# Fitting a nanobody to a Clostridium perfringens C40 family peptidase

The starting design was a nanobody (VHH) that lay against its target, a C40 family peptidase from Clostridium perfringens, using its framework as well as CDR2 and CDR3. All structures and binding effects here were computed, and none was measured.

Target sequence: MGRPYVFGATGPDSFDCSGFTSYVYRNAVGREITRTTYTQINQGRPVSRDQLQPGDLVFTNGVGHVGIYVGGGNMIHAARPGVGVIVGPIYNFSSARRIL

Starting nanobody: QVQLVESGGGLVQAGGSLRLSCVVSGSIFSESTLGWYRQAPGKQRELVAAIFTNGNIIYVDSVKGRFTISKDNAKKTVYLQMNSLKPEDTADYFCNLFNLSGRFAFVWGQGTQVTVSS

Predicted structure:
């Protein structure tokens, strides 16, 4: 089983999608970003799908989900209960934001 | 370019132990998040453990208390000590380097197979 997905969780024991992106930015680069998909979708500058660079926040299903682009059409994300943190293809792309 | 080379996989009986090693070439080791992922056939590649640049560590629940991630900055090596192995731990294990600062990198090794027999 992967790490539990728990709505509202920011780690390290469990994550929701925006809690995971927040945890990574804080612990990997010391950068604070906001907590929810609804606020993260407005941070940084907008990026089109064709202009994605690794590190960009990728939003799927509107504001329903967020991950971090890692190249090759893939993102790392806390996917859903029972799945945990995975790396896989971007699905249902909606928008992206560049923080760095 | 950064390269990662894993070693230490193999066949082991349930209850046994293995230690995986991953040697990283390149100067960004100490500035990067290091991790171990695994992928069983037909499954997505999942995080097992990671050490972040600030030293904080996460584990997937299924391995807590059994696996330990560690690193040696001087040797540019990240380790996964795997104790009390179970058949469900059978997978290809991949070392990963993830750098969000300065020069972005998201780099995999070629993987090392771990097979746990009952």
């Amino acid at each position: 089983m992967g790490r539990p997905y728990v709505f509202g969780a920011t780690g390290p024991d469990s994550f929701d999608c925006s809690g995971f992106t927040s945890y990574v930015y804080r612990n990997a680069v010391g950068r604070e970003i906001t907590r929810t998909t609804y606020t993260q979708i407005n941070q940084g500058r907008p990026v089109s799908r064709d202009q994605l660079q690794p590190g960009d926040l990728v939003f799927t299903n509107g504001v329903g989900h967020v991950g971090i682009y890692v190249g090759g059409g893939n993102m790392i994300h806390a996917a859903r209960p029972g799945v945990g943190v995975i790396v896989g293809p971007i699905y249902n792309f909606s928008s992206a934001r560049r923080i760095l | 370019q950064v390269q990662l080379v894993e070693s230490g996989g193999g066949l082991v009986q349930a209850g046994g132990s293995l230690r995986l090693s991953c040697v990283v070439s390149g100067s960004i080791f100490s500035e990067s998040t290091l991790g171990w992922y695994r992928q069983a056939p037909g499954k997505q590649r999942e995080l097992v453990a990671a050490i972040f640049t600030n030293g904080n560590i996460i584990y997937v629940d299924s391995v807590k208390g059994r696996f330990t991630i560690s690193k040696d900055n001087a040797k540019k090596t990240v380790y996964l000590q795997m104790n009390s192995l179970k058949p469900e731990d059978t997978a290809d294990y991949f070392c990963n380097l993830f750098n969000l600062s300065g020069r972005f990198a998201f780099v995999w090794g070629q993987g090392t197979q771990v097979t746990v027999s009952s």

Numbering is sequential along each chain, with no antibody scheme applied. Framework residues R45 and L47 made backbone hydrogen bonds to target strand residues V87 and V85, while Y37, Q44 and W108 packed nearby. The binder's stretch from Y59 to K64 met the target's N-terminal region. CDR2 sat on the target helix running from Y23 to V29, and CDR3 covered a hydrophobic surface including target Y25, V29, P54, V70 and V87.

Each candidate was built on, and compared with, the incumbent, meaning the best design up to that point.

## 1. I58L

In CDR2, I58 rested on target P12, F15 and Y23. With leucine, computed binding stayed about level, and the starting design remained the incumbent. L58 kept target F15 and Y23 and traded P12 for T10, apparently an even exchange between similar hydrophobic side chains.

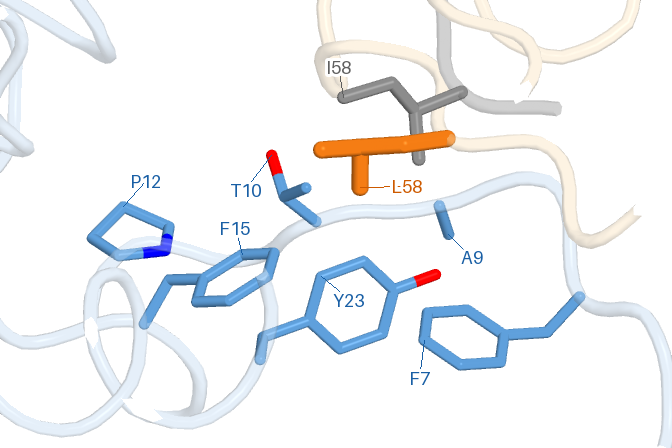
I58L near target T10, P12, F15 and Y23, with the old side chain gray, the new one orange and target residues blue. These views use one predicted model apiece and draw its polar contacts as dashes; the description keeps to bonds found in a majority of the models.

## 2. I57Y

The binder's I57 had no consistent contact with the target. Tyrosine made little difference to predicted affinity and was not kept. Its backbone hydrogen-bonded to target Y23, but binder T53 lost its bonds to the target backbone at N27 and A28, and binder I58 left target P12. The gain and losses may have cancelled.

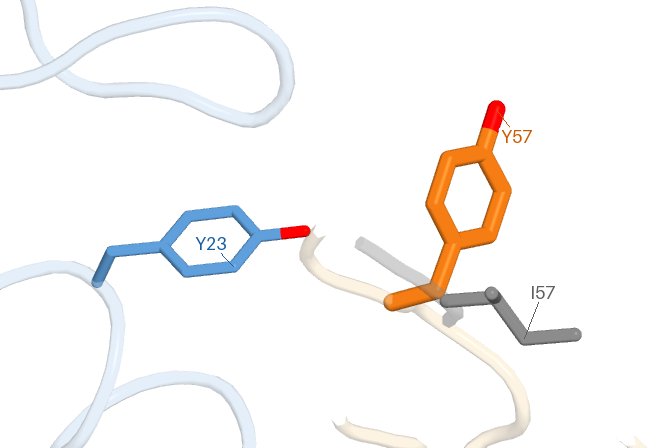
I57Y beside target Y23.

## 3. N54H

N54 of CDR2 lay against target helix residue N27 and hydrogen-bonded to it. The histidine candidate came out far behind in the prediction. H54 only grazed N27, binder F52 lost target V24, and binder T53 lost its bond to target A28. The rigid ring probably fitted poorly here and disturbed the neighboring CDR2 contacts.

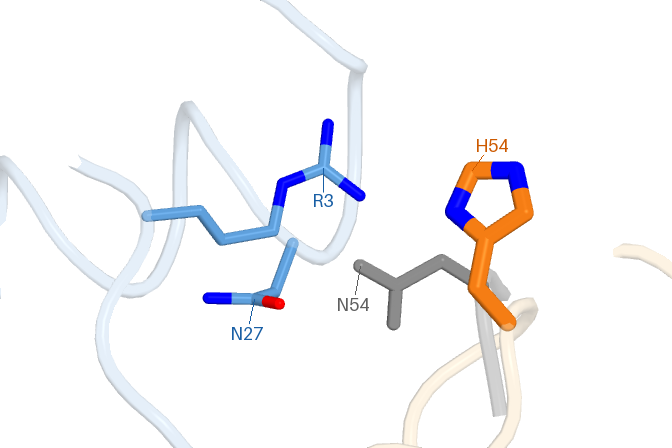
N54H with target R3 and N27.

## 4. F52L+N56I+L100V

Binder F52 covered target Y23, V24, N27 and A28, N56 hydrogen-bonded to target N27, and the binder's L100 touched target Y25 and V29. Computed binding went down sharply, and the nanobody could not be placed reliably. Two hydrophobic side chains had shrunk and a hydrogen-bonding amide had gone, so any or all of the substitutions could have been responsible.

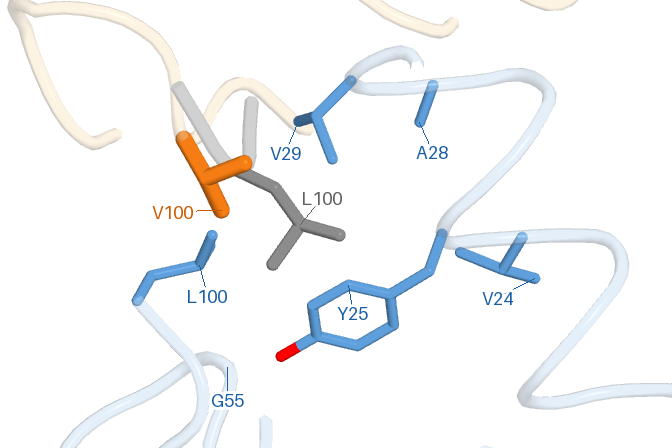
Binder L100V, overlaid on the incumbent's pose, with target V24, Y25, V29 and L100.

## 5. N54E

This substitution put an acid in place of the binder amide that bonded to target N27. Predicted affinity fell steeply, leaving no trustworthy pose to inspect. One possible reason is that glutamate's carboxylate cannot donate a hydrogen bond, and its charge may be unwelcome near the backbone carbonyls at a helix's C-terminal end.

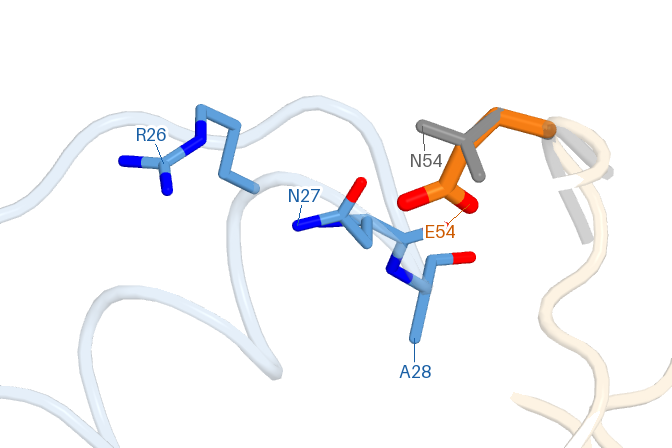
N54E, superimposed on the incumbent's pose, near target R26, N27 and A28.

## 6. L100M+F104S+F106M

In CDR3, L100 contacted target Y25 and V29, F104 lay on target P54 and V70, and F106 on target V70 and V87. The candidate outperformed the starting design in silico and became the incumbent.

M100 kept both of leucine's partners and also reached target G55 and the target's own L100. M106 held target V70 and V87 and added I76, whereas S104 merely brushed target P54. Flexible, unbranched methionines may have followed this hydrophobic surface more closely, although no single substitution could be credited.

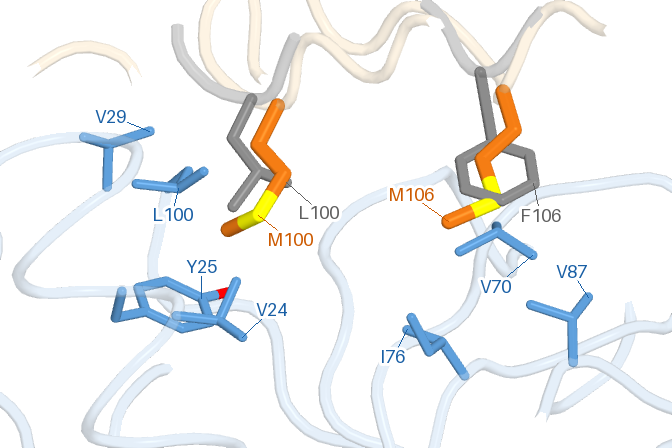
Binder L100M+F106M among target Y25, V29, V70, I76, V87 and L100.

## 7. R103F

The incumbent's R103, in CDR3, hydrogen-bonded to target Q53 and formed a salt bridge with target D56, though it also sat near the positive charge of target R98. Phenylalanine was predicted to destabilize the complex severely, and no dependable binding mode emerged. The arginine's polar interactions probably mattered more than any repulsion from R98, and a phenyl ring could replace neither.

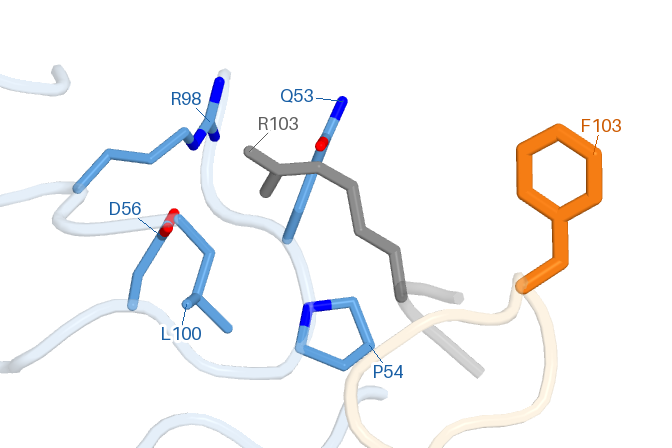
R103F, placed on the incumbent's pose, with target Q53, D56 and R98.

## 8. F52Q

The ring of binder F52 spanned target Y23, V24, N27 and A28. With glutamine alone substituted, computed binding dropped a long way, and the nanobody's position became uncertain. This face of the helix likely needed a broad nonpolar partner, which a flexible amide could not supply.

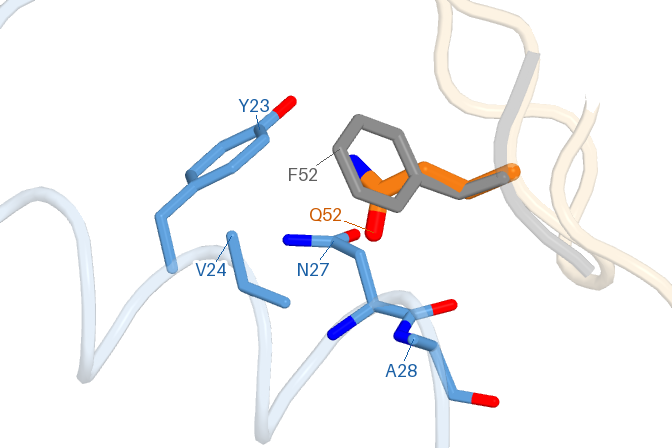
F52Q, overlaid on the incumbent's pose, against target Y23, V24, N27 and A28.

## 9. F98Q

F98 in CDR3 leaned on target strand residue V70. Glutamine underperformed badly in silico and yielded no reliable structure of the complex. Although the phenylalanine's contact looked modest, it may have sealed a hydrophobic patch or supported the shape of CDR3. Burying an amide without hydrogen-bond partners is generally costly.

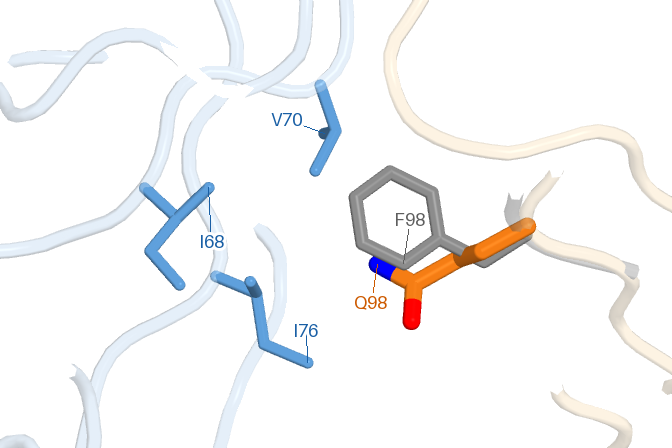
F98Q, set onto the incumbent's pose, near target I68, V70 and I76.

## 10. F52W+N56W+R103W

Tryptophan replaced binder F52 on the target helix, N56 at its bond to target N27, and R103 at its polar contacts with target Q53 and D56. Predicted affinity fell heavily, and none of the new rings could be located with confidence. Crowding and lost polar bonds were both plausible causes, but the individual effects could not be separated.

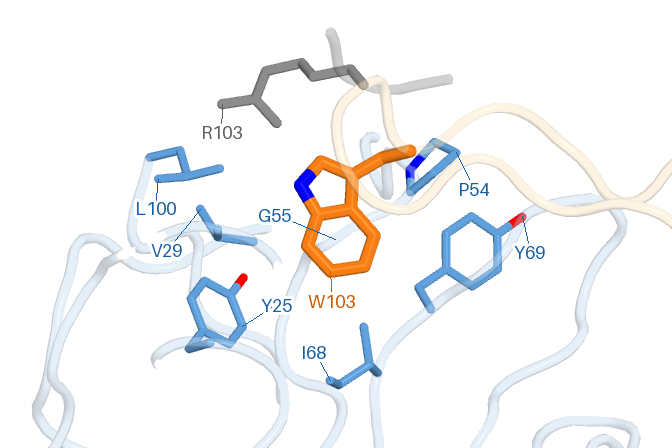
R103W with target Y25, V29, P54, I68 and L100.

## 11. N56M

Here binder N56, a hydrogen-bond partner of target N27, was changed on its own. The prediction put methionine far behind the incumbent. The nanobody adopted a different pose, with M56 against target V85. A long nonpolar side chain could not maintain the bond to N27, and losing it may have helped to unseat CDR2 from the helix.

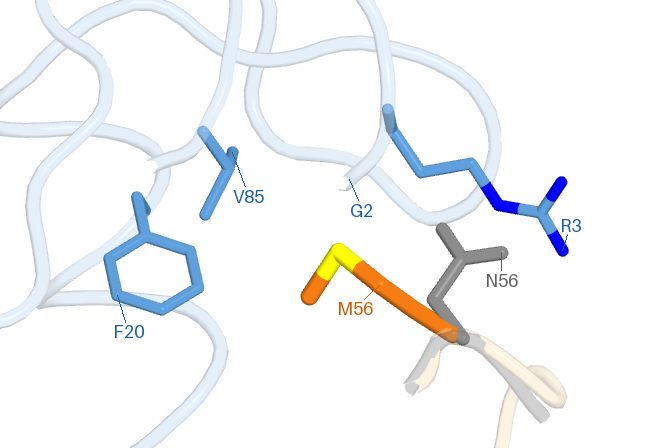
N56M, with the earlier binder laid onto the candidate's pose, near target G2, R3, F20 and V85.

## 12. N54R

Binder N54 still touched target N27 and hydrogen-bonded to it. With arginine, predicted affinity rose, and this candidate took over as the incumbent.

R54 stayed against N27 and now bonded to it backbone to backbone. Elsewhere, binder N56 gained packing with target N27, F98 reached target P54, and M106 formed a main-chain hydrogen bond with target V70. No salt bridge appeared for R54, so the benefit may have come from better overall seating. Being more flexible than histidine and opposite in charge to glutamate, arginine plausibly suited the helix end better than either.

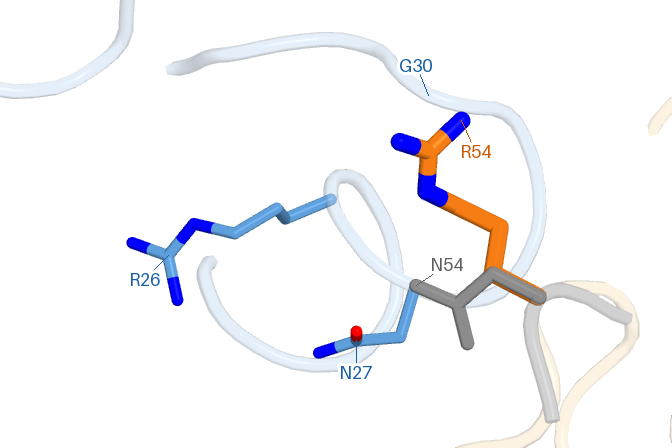
N54R alongside target R26, N27 and G30.

## 13. M106Y

Binder M106 nestled against target V70, I76 and V87, with its backbone bonded to V70. Tyrosine sent computed binding down and was dropped. Y106 retained only the packing on V70, while binder M100 lost target V29 and R103 lost a bond to the backbone of target L100. The stiff ring seemed to fit less well than methionine, with effects that spread along CDR3.

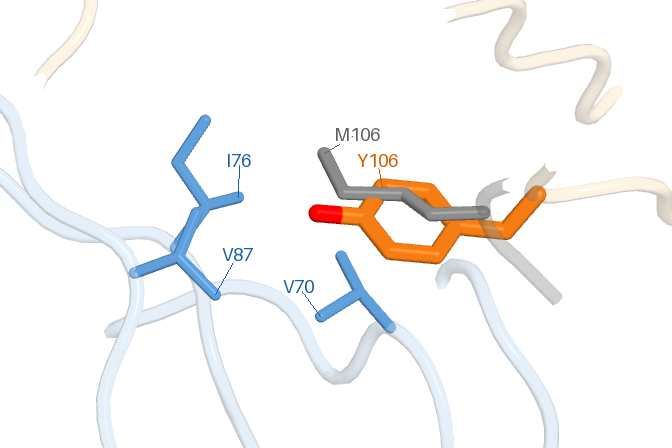
M106Y facing target V70, I76 and V87.

## 14. N56T

In this incumbent, N56 rested against target N27. Threonine performed about equally in silico, so asparagine stayed. T56 hydrogen-bonded to N27 and touched both it and target Y23. Set beside the methionine result, this suggested that the position accepted small polar side chains able to engage N27.

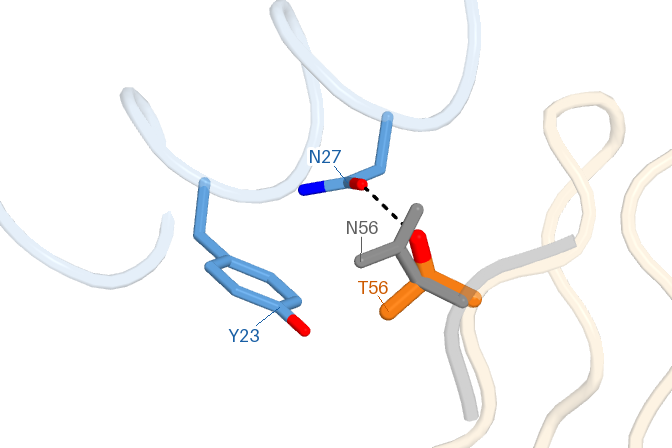
N56T next to target Y23 and N27.

## 15. I58L

The substitution from candidate 1 recurred in a binder that now carried R54 and the altered CDR3, and whose I58 contacted target F15 and Y23. It came out ahead in the prediction and was carried forward.

L58 packed only on target Y23, while binder R54 gained target G30. These contacts did not readily explain the gain, since the G30 contact had also appeared with N56T without benefit. The value of leucine here evidently depended on the rest of the design.

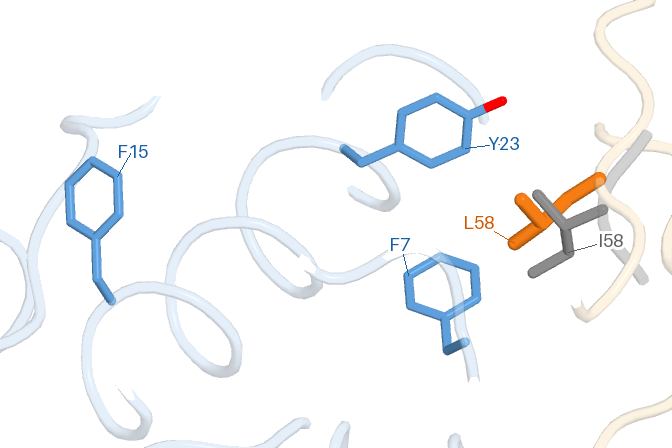
I58L with target F7, F15 and Y23.

## 16. I28L+A105L+M106F

Binder I28, in CDR1, had no lasting target contact, and A105 only skimmed target P54, V70 and G71. M106 lay on target V70, I76 and V87 and made the backbone bond to V70. The combination was predicted to destabilize the complex, and the incumbent stood.

L28 still made no steady contact, L105 hardly reached target P54, and F106 kept only its packing on V70. Binder S104 gained target P54, but M100 lost target V29, I68 and L100. The resemblance to M106Y made the ring at 106 a reasonable suspect, though this candidate did not isolate it.

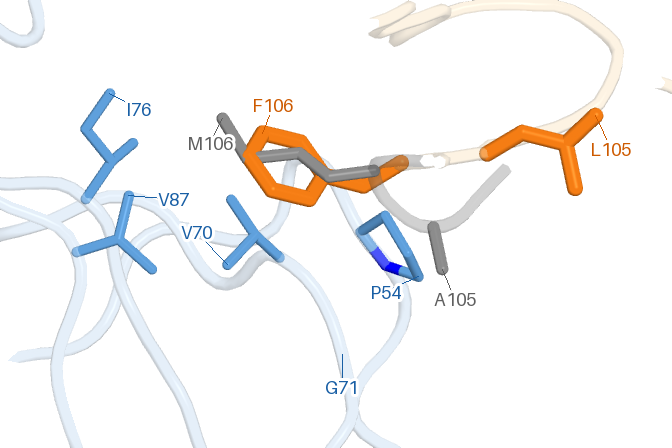
A105L+M106F near target P54, V70, G71, I76 and V87.

## 17. T53S

T53 in CDR2 hydrogen-bonded to the target backbone at N27 and A28. Predicted affinity was essentially unchanged with serine, and threonine was retained. S53 kept only the bond to A28, while binder R54 picked up packing on that same target residue. Preserving the hydroxyl may have been sufficient.

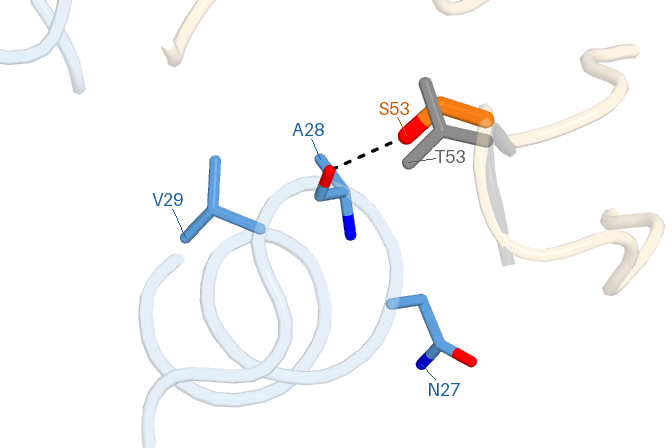
T53S beside target N27, A28 and V29.

## The resulting design and what the predictions favored

The best design was candidate 15, carrying N54R+I58L+L100M+F104S+F106M. It came out far ahead of the starting nanobody in the prediction, with a confidently modelled interface.

Final nanobody: QVQLVESGGGLVQAGGSLRLSCVVSGSIFSESTLGWYRQAPGKQRELVAAIFTRGNILYVDSVKGRFTISKDNAKKTVYLQMNSLKPEDTADYFCNLFNMSGRSAMVWGQGTQVTVSS

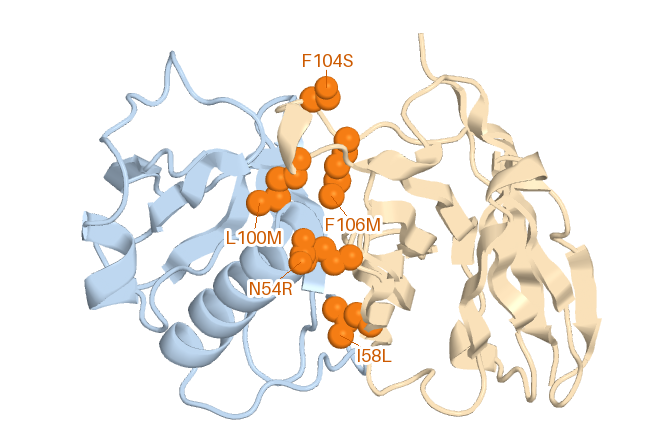
The whole final complex, with the target pale blue, the binder pale orange and side chains that differ from the start as orange spheres.

Along the target helix, the predictions favored phenylalanine at binder position 52, accompanied by polar residues around target N27 and A28. That meant threonine or serine at 53, arginine at 54, and asparagine or threonine at 56. Leucine at 58, against target Y23, helped only in the later background.

In CDR3, they favored phenylalanine at 98 and flexible hydrophobic side chains on the surface between the target's helix and strands. Methionines at 100 and 106 arrived together with serine at 104, and only 106 was also tested alone. R103 supplied polar contacts with target Q53 and the backbone of target L100. The framework's Y37, Q44, R45, L47 and W108 still held target I76 and V85 to V87 in the final model, but were never varied.

The substitutions to avoid, judging by computed binding, were glutamine at 52 or 98, histidine or glutamate at 54, methionine at 56, and an aromatic ring in place of R103 or M106.